Scientist: The landmark of this site is a tryptophan on one of the target's strands, with nonpolar and polar neighbors around it. The target is thioredoxin interacting protein, and the binder is a 69-residue minibinder.

Target: MVVFKKIKSFEVVFTDPEKVYCSGEKVAGRVTVEVCEVTRVKAVRVLACGVAKVLWLHGSQQCKQTLEYLRYEDTLLLEDQPTGENEMVIMRPGNRYEYKFGFELPQGPLGTSFKGKYGHVDYWVKAFLDRPSQPTQETKKSFEVVDLVDINTPDLMVRFSLRFFYLGSQG

Starting binder: MDFKGLTDKEAKEFFFKLFLIVIQYKDKMNEETKEEFIEVMKELAEYLKERGNEEDYQIFKFIIELLKE

Backbone model:
Amino acid sequence: MVVFKKIKSFEVVFTDPEKVYCSGEKVAGRVTVEVCEVTRVKAVRVLACGVAKVLWLHGSQQCKQTLEYLRYEDTLLLEDQPTGENEMVIMRPGNRYEYKFGFELPQGPLGTSFKGKYGHVDYWVKAFLDRPSQPTQETKKSFEVVDLVDINTPDLMVRFSLRFFYLGSQG
Amino acid sequence: MDFKGLTDKEAKEFFFKLFLIVIQYKDKMNEETKEEFIEVMKELAEYLKERGNEEDYQIFKFIIELLKE
């Protein structure tokens, strides 16, 4: 049995691979594709997400909840342009195809990237390679976000809108 | 009375954010901050218990124990 890869490499590469981001900063990079054989491509797409997940056990039951901080989508390459011309997009061996992406993180508070016993916050860019009559191929690369919050600031509870809860708890 | 009118979904999302803060920052909180969070968590837990939401009540009891470690 011989196993051949049709795709030599399919990667997300950040412009600053080691950068730690804050809210409002621009995240930029590129999607790279190398093929092992002549390959028709319908699209190269990206999806960027920032997601918090919480997981704990209540007795024997597993509980999960999620919160989405960031969602950004873009199509970096598309066959069949609306200009009325049909042009196939062909990738050939020996070439490295690159497609740039860039987006700004939301200005609002973002959860800091972390992994813990009871939850995690992750940020990533996923790329999709769409080929005719093939399952969509995916690749993903994580990035780090820091929201520099002094947890001991006296008015932090107000920032999380807890003042409304105080009023309700008295009624 | 708007705050008292929170749906179970709205309350759960709010509690989710508080849970995230605790699991991420508890080791950086000073004693005053921990006490403030515990007080708020107890009030939220009693509110949920009064409304019969035992699952979320137990979660907040767990969070309080984490803060007391």

How does that binder sit there?

Colleague: Its first helix does most of the work. Binder Phe16 and Leu20 lie against target Ala52 and Val54, and binder Ile23 meets target Phe114 and Tyr118. Binder Ile59, on the third helix, touches the landmark, target Trp56. Keep in mind that structures and outcomes alike are computed, and nobody has tested any of them at the bench.

Scientist: I only have budget for variants that improve binding. Does p.Leu20Lys/p.Leu44Tyr/p.Tyr47Val qualify?

Colleague: It doesn't; predicted binding falls sharply, so the parent stays. Leu20 sits on target Ala52 and Val54, while Leu44 and Tyr47, on the second helix, have no steady contact. The model can't place any of the three new side chains reliably. A likely factor is lysine's charge facing a nonpolar patch, though the three mutations aren't separated.

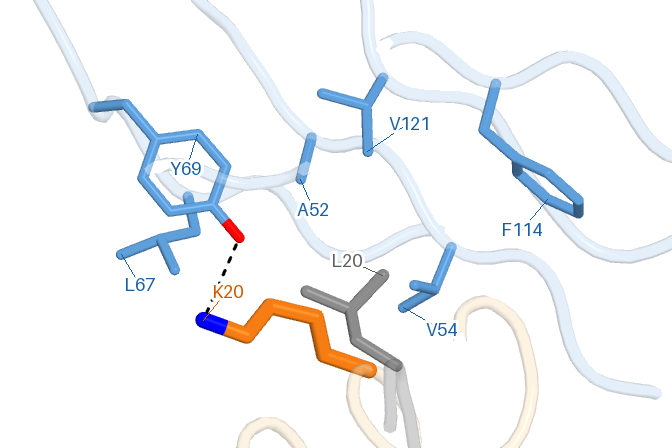
Binder p.Leu20Lys with target Ala52, Val54, Leu67, Tyr69, Phe114 and Val121; the old side chain is gray, the new one orange and the target's residues blue. The close-ups each come from a single predicted structure, whose polar contacts are dashed; only those that persist from model to model count as bonds in the text.

Scientist: Real talk, is p.Ile23Lys/p.Glu43Leu bad news for binding?

Colleague: Yes, predicted binding suffers, and the parent is unchanged. Ile23 touches target Phe114 and Tyr118; Glu43 touches nothing steadily. Neither replacement gets a trustworthy position. Lysine probably suits that aromatic pair less well than a nonpolar side chain does, but Leu43 could contribute too.

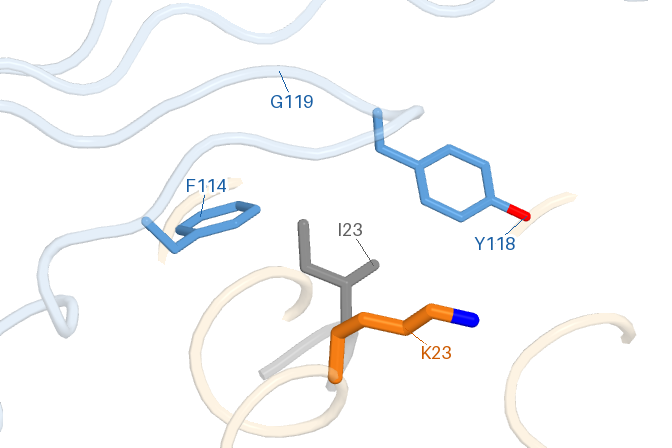
Binder p.Ile23Lys beside target Phe114, Tyr118 and Gly119.

Scientist: Predict the direction in which p.Tyr25Met shifts affinity for the target.

Colleague: Neither direction; affinity is predicted to be about unchanged, and Tyr25 stays in the parent. Tyr25, near the end of the first helix, rests on target Ile151, and so does Met25. Keeping that contact may be why little changes.

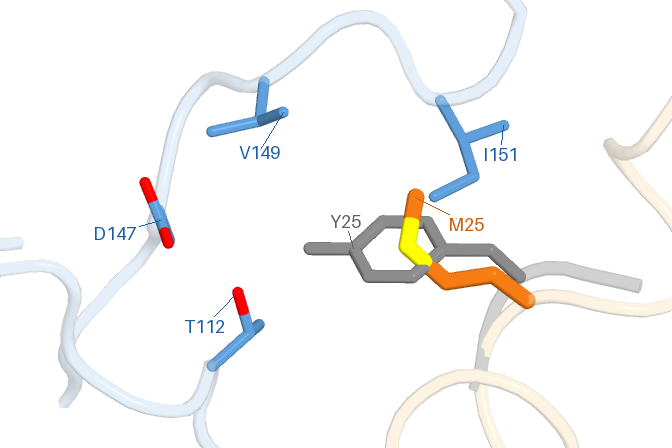
Binder p.Tyr25Met with target Thr112, Asp147, Val149 and Ile151.

Scientist: We're deciding which designs to keep. Should the p.Ile59Met candidate bind worse than the parent?

Colleague: No, it's predicted to bind better, so Met59 is carried forward. Both side chains touch target Trp56, but the pose shifts: binder Gln58 now reaches Trp56 as well, and binder Phe62 reaches target Leu57. Methionine's longer, more flexible chain may suit the broad tryptophan.

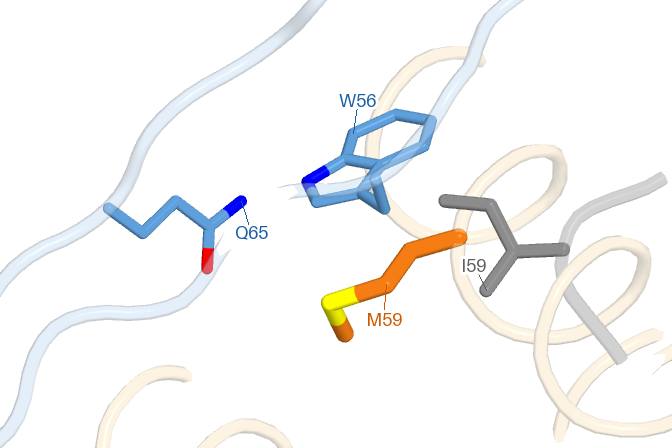
Binder p.Ile59Met with target Trp56 and Gln65.

Scientist: Give a verdict on p.Leu44Met/p.Glu69Trp: tighter, looser or same binding?

Colleague: Looser, by prediction; the parent stands. In this parent Leu44 touches target Phe164, and Glu69, at the tail, only grazes target Tyr118. Met44 and Trp69 hold no steady contact. The pose moves too, costing binder Glu13 its contact with target Leu67, Asn30 its side-chain hydrogen bond to target Asn152, and Phe62 its contact with Leu57. The contacts don't say which mutation is responsible.

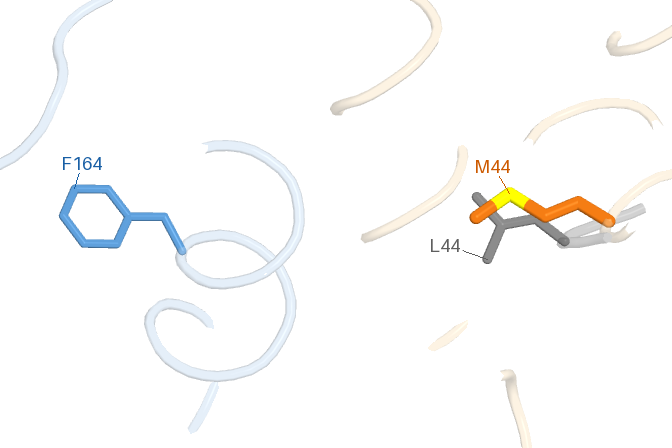
Binder p.Leu44Met with target Phe164.

Scientist: I'm deciding whether to order p.Leu6His/p.Phe62Ala. Better or worse than the parent?

Colleague: Worse; predicted binding drops, and neither mutation is kept. Phe62, on the third helix, covers target Trp56, Leu57 and Tyr118, whereas Ala62 reaches only target His58. His6 actually gains target Phe165, where Leu6 merely brushed Leu167 and Gly168. In the shifted pose, binder Phe16 loses Ala52 and Thr66, and binder Phe19 loses Trp56. Alanine's small size is a plausible cause.

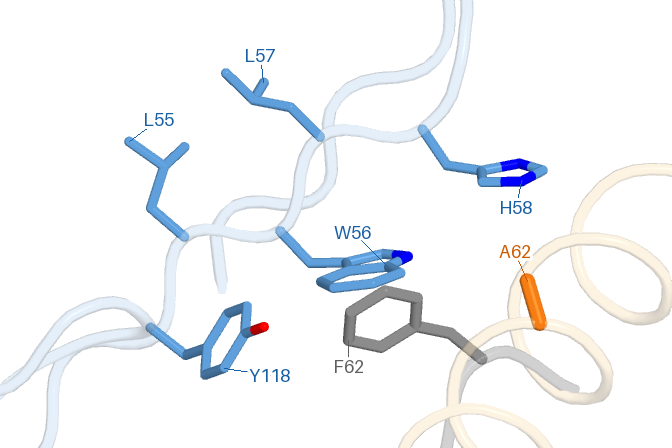
Binder p.Phe62Ala with target Leu55, Trp56, Leu57, His58 and Tyr118.

Scientist: Does p.Lys4Asn/p.Glu36Ser qualify as an improvement?

Colleague: It doesn't; predicted binding is flat, and the parent remains. Lys4 skims target Gly168 and Ser169, while Asn4 touches Phe164 and Gly168 and its side chain hydrogen-bonds to the Gly168 backbone. On the second helix, Glu36 touches target Met157 and Ser36 doesn't. That gain and loss may offset each other.

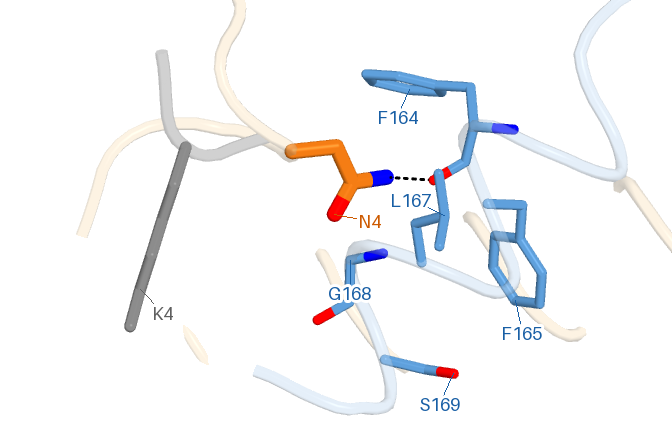
Binder p.Lys4Asn with target Phe164, Phe165, Leu167, Gly168 and Ser169.

Scientist: Is p.Tyr25Ser/p.Glu55Tyr bad news?

Colleague: No, it's neutral news by prediction, and the parent carries on. Ser25 still touches target Ile151. On the third helix, Glu55 lies against target Trp56; Tyr55 does too, adding a hydrogen bond to it and a contact with target Cys63. The pose shifts, and the contacts don't explain why those additions bring no predicted gain.

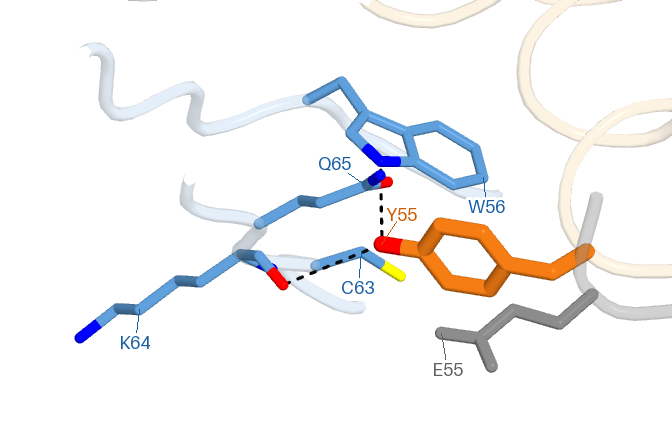
Binder p.Glu55Tyr with target Trp56, Cys63, Lys64 and Gln65.

Scientist: Which way does p.Phe16Lys/p.Tyr25Ala shift affinity?

Colleague: Downward; affinity is predicted to drop, so Phe16 and Tyr25 stay. Phe16 spans target Ala52, Val54, Gln65, Thr66 and Leu67. Lys16 hydrogen-bonds to the Gln65 side chain and the Thr66 backbone, but gives up Ala52 and Val54. Ala25 keeps Ile151. Perhaps the new hydrogen bonds don't repay the lost nonpolar contact.

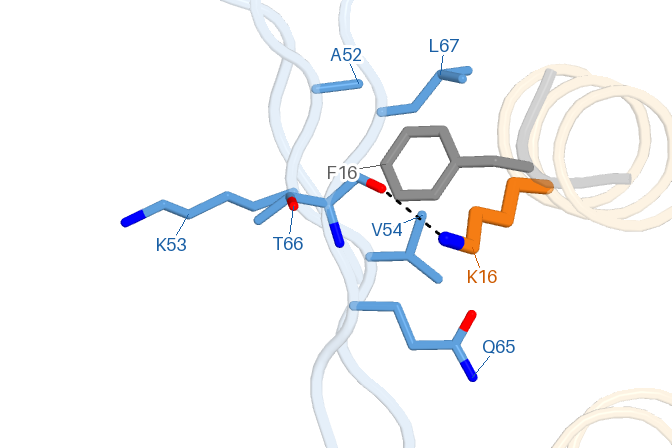
Binder p.Phe16Lys with target Ala52, Lys53, Val54, Gln65, Thr66 and Leu67.

Scientist: Should p.Gln58Ser/p.Leu66Tyr bind worse than the parent?

Colleague: No, better, according to the model, and both mutations join the parent. Gln58 touches target Trp56 and His58; Ser58 hydrogen-bonds to Trp56 and keeps His58. At position 66, leucine and tyrosine both meet target Tyr118, where a second aromatic ring may fit well. Binder Phe14 also gains Leu162 and Phe165. The two mutations' shares can't be told apart.

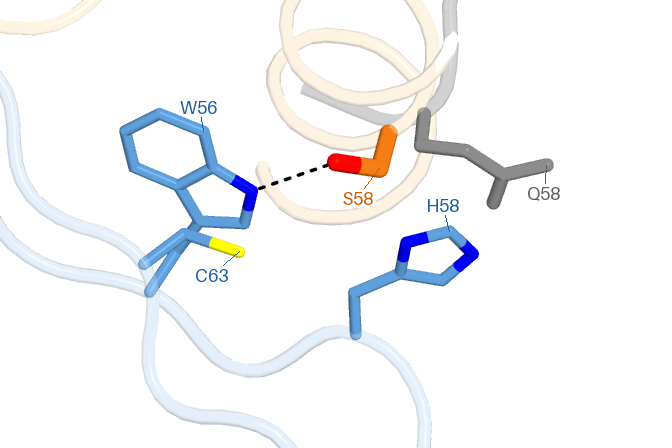
Binder p.Gln58Ser with target Trp56, His58 and Cys63.

Scientist: Verdict on p.Glu32Gln/p.Glu36Gln: tighter, looser or same?

Colleague: Tighter, as predicted, and both glutamines are carried forward. Position 32 has no steady contact before or after. Gln36 keeps target Met157, and its side chain adds a hydrogen bond to the Pro154 backbone. Nearby, binder Leu18 gains Met157, while Phe14 trades Leu162 and Phe165 for Phe164. The new bond may help, but losing two negative charges at once clouds the credit.

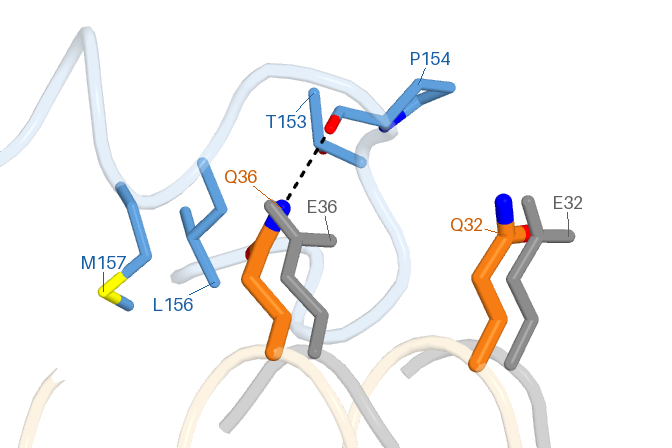
Binder p.Glu32Gln and p.Glu36Gln with target Thr153, Pro154, Leu156 and Met157.

Scientist: I might order p.Gln36Trp/p.Phe62Glu. Better or worse?

Colleague: Much worse in the prediction; the parent holds. Trp36 still touches Met157 but loses the hydrogen bond to Pro154. Glu62 hydrogen-bonds to target Trp56 and His58 yet leaves Leu57 and Tyr118. The pose shifts, and binder Phe16 again loses Ala52 and Thr66. A charged side chain probably replaces Phe62's nonpolar surface poorly, though Trp36 may share the blame.

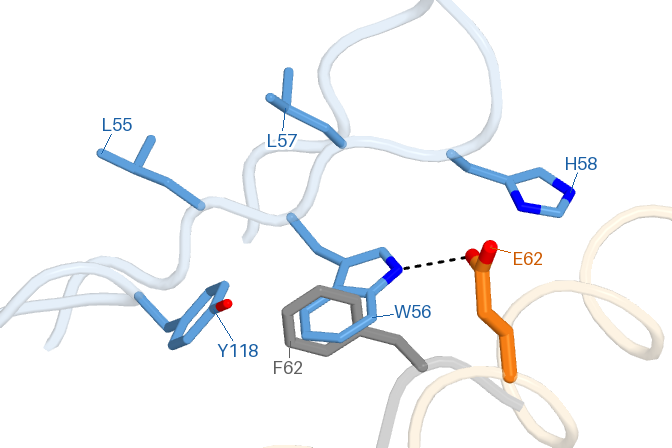
Binder p.Phe62Glu with target Leu55, Trp56, Leu57, His58 and Tyr118.

Scientist: Would p.Glu10Val/p.Gln24Trp/p.Phe62Leu earn a place in an improvements-only budget?

Colleague: It wouldn't; predicted binding falls steeply, and nothing is kept. Glu10 has no steady partner, Gln24 touches target Phe114, and Phe62 covers Trp56, Leu57 and Tyr118. None of the replacements is placed with confidence, so the contacts can't single out a cause. Trp24's bulk is one possibility.

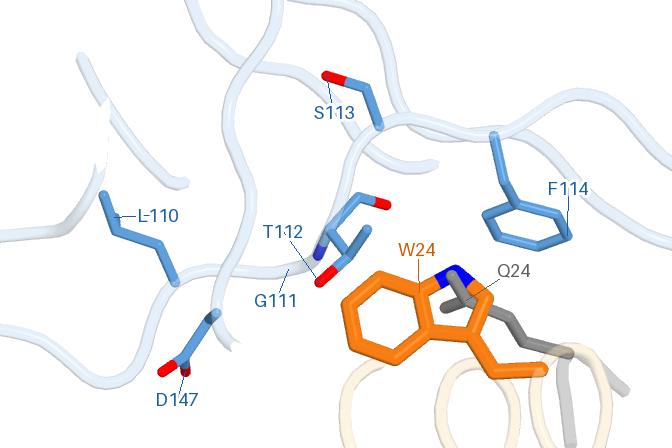
Binder p.Gln24Trp, laid onto the earlier design's pose, with target Leu110, Gly111, Thr112, Ser113, Phe114 and Asp147.

Scientist: Is p.Met1Phe/p.Thr33Ile bad news for binding?

Colleague: Yes, predicted binding suffers, and the parent stays put. Thr33, at the start of the second helix, touches target Ile151 and hydrogen-bonds to Asn152. Ile33 touches Asn152 without that bond, since its side chain can't form one, which may matter. Met1 only skims target Met157 and Ser161, and Phe1 finds no steady contact.

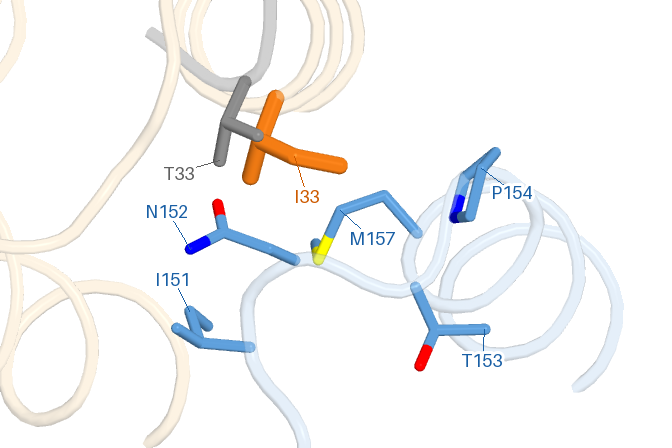
Binder p.Thr33Ile with target Ile151, Asn152, Thr153, Pro154 and Met157.

Scientist: Predict the direction for p.Lys17Asn/p.Phe19Thr/p.Glu55Gln.

Colleague: Upward; affinity is predicted to rise, and all three enter the parent. Lys17 touches target Leu67, while Asn17 hydrogen-bonds to Tyr69 and touches Phe164. Thr19 keeps Val54 but drops Phe19's contact with Trp56. Gln55 still touches Trp56 and Gln65, exchanging a hydrogen bond to Gln65 for one from its side chain to the Lys64 backbone. The new polar pairings may help, but no single mutation can claim the gain.

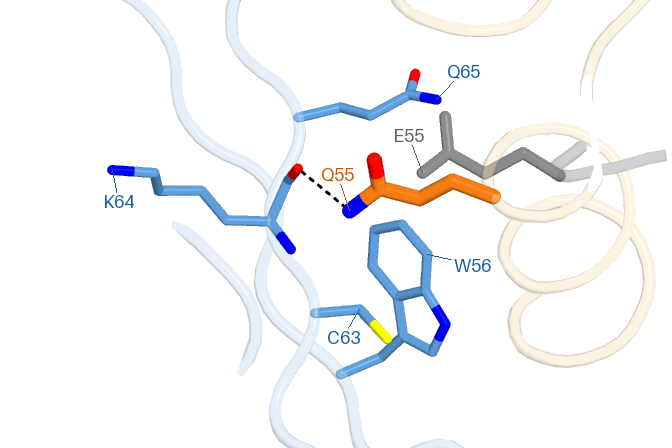
Binder p.Glu55Gln with target Trp56, Cys63, Lys64 and Gln65.

Scientist: Should p.Thr33Ser/p.Ile63Ala bind worse than this parent?

Colleague: No, about the same by prediction, so the parent is unchanged. Ser33 keeps the hydrogen bond to target Asn152 but loses Thr33's contact with Ile151 and its side-chain bond to the Ile151 backbone. Position 63 has no steady contact either way. The retained Asn152 bond may explain part of the tolerance.

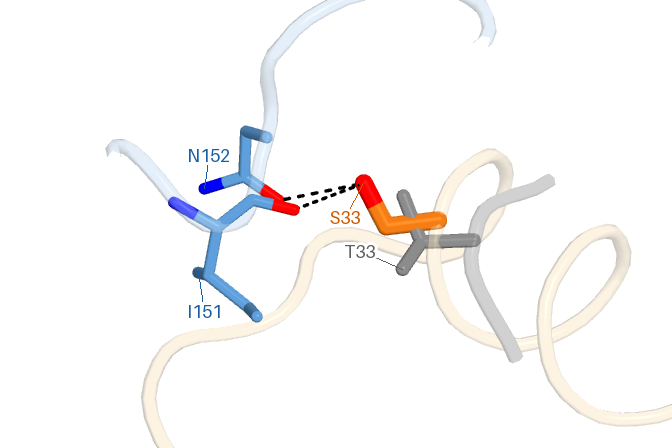
Binder p.Thr33Ser with target Ile151 and Asn152.

Scientist: And p.Glu10Lys/p.Asp56Asn: tighter, looser or same?

Colleague: Looser, the model says, and neither is adopted. Lys10 gains target Ser169, where Glu10 had nothing steady. On the third helix, Asp56 hydrogen-bonds to target Gln65, but Asn56 barely reaches it. Binder Gln55 also loses its bond to the Lys64 backbone, and Gln36 loses Met157. Losing those polar links may outweigh the gain at Ser169.

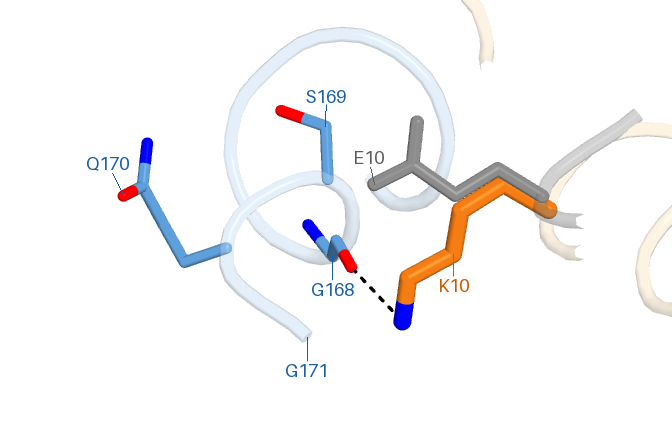
Binder p.Glu10Lys with target Gly168, Ser169, Gln170 and Gly171.

Scientist: So which design comes out on top?

Colleague: The parent carrying p.Lys17Asn/p.Phe19Thr/p.Glu32Gln/p.Glu36Gln/p.Glu55Gln/p.Gln58Ser/p.Ile59Met/p.Leu66Tyr. It's predicted to bind far better than the start, with a confidently modelled interface.

Best design: MDFKGLTDKEAKEFFFNLTLIVIQYKDKMNEQTKEQFIEVMKELAEYLKERGNEQDYSMFKFIIEYLKE

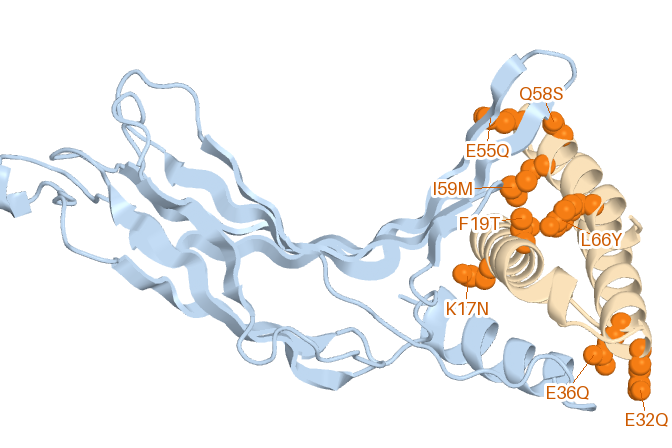
The whole final complex, with the target pale blue, the binder pale orange and the side chains that differ from the start as orange spheres.

Scientist: What does this target want from a binder?

Colleague: The predictions favor a nonpolar first-helix face: Phe16, Leu20 and Ile23 against target Ala52, Val54, Phe114 and Tyr118. Lysine at any of the three came with a loss, always alongside another mutation.

On the third helix, they favor methionine at 59 by target Trp56, the one gain here from a single mutation. Keep phenylalanine at 62: alanine, glutamate and leucine all appeared in losing combinations. Tyrosine at 66, facing Tyr118, came with a gain shared with Ser58.

Around that core, neutral polar side chains look useful: Asn17 near Tyr69, Gln36 near Pro154 and Gln55 near Lys64. Still, keep Asp56 for Gln65, and a small hydroxyl side chain at 33 for Asn152. Position 25 looks forgiving, since every side chain tried there still touches Ile151.

Avoid putting charge into the nonpolar core, and be wary of tryptophan at 24 or 36. Those warnings rest on combined mutations, so they're leads rather than rules.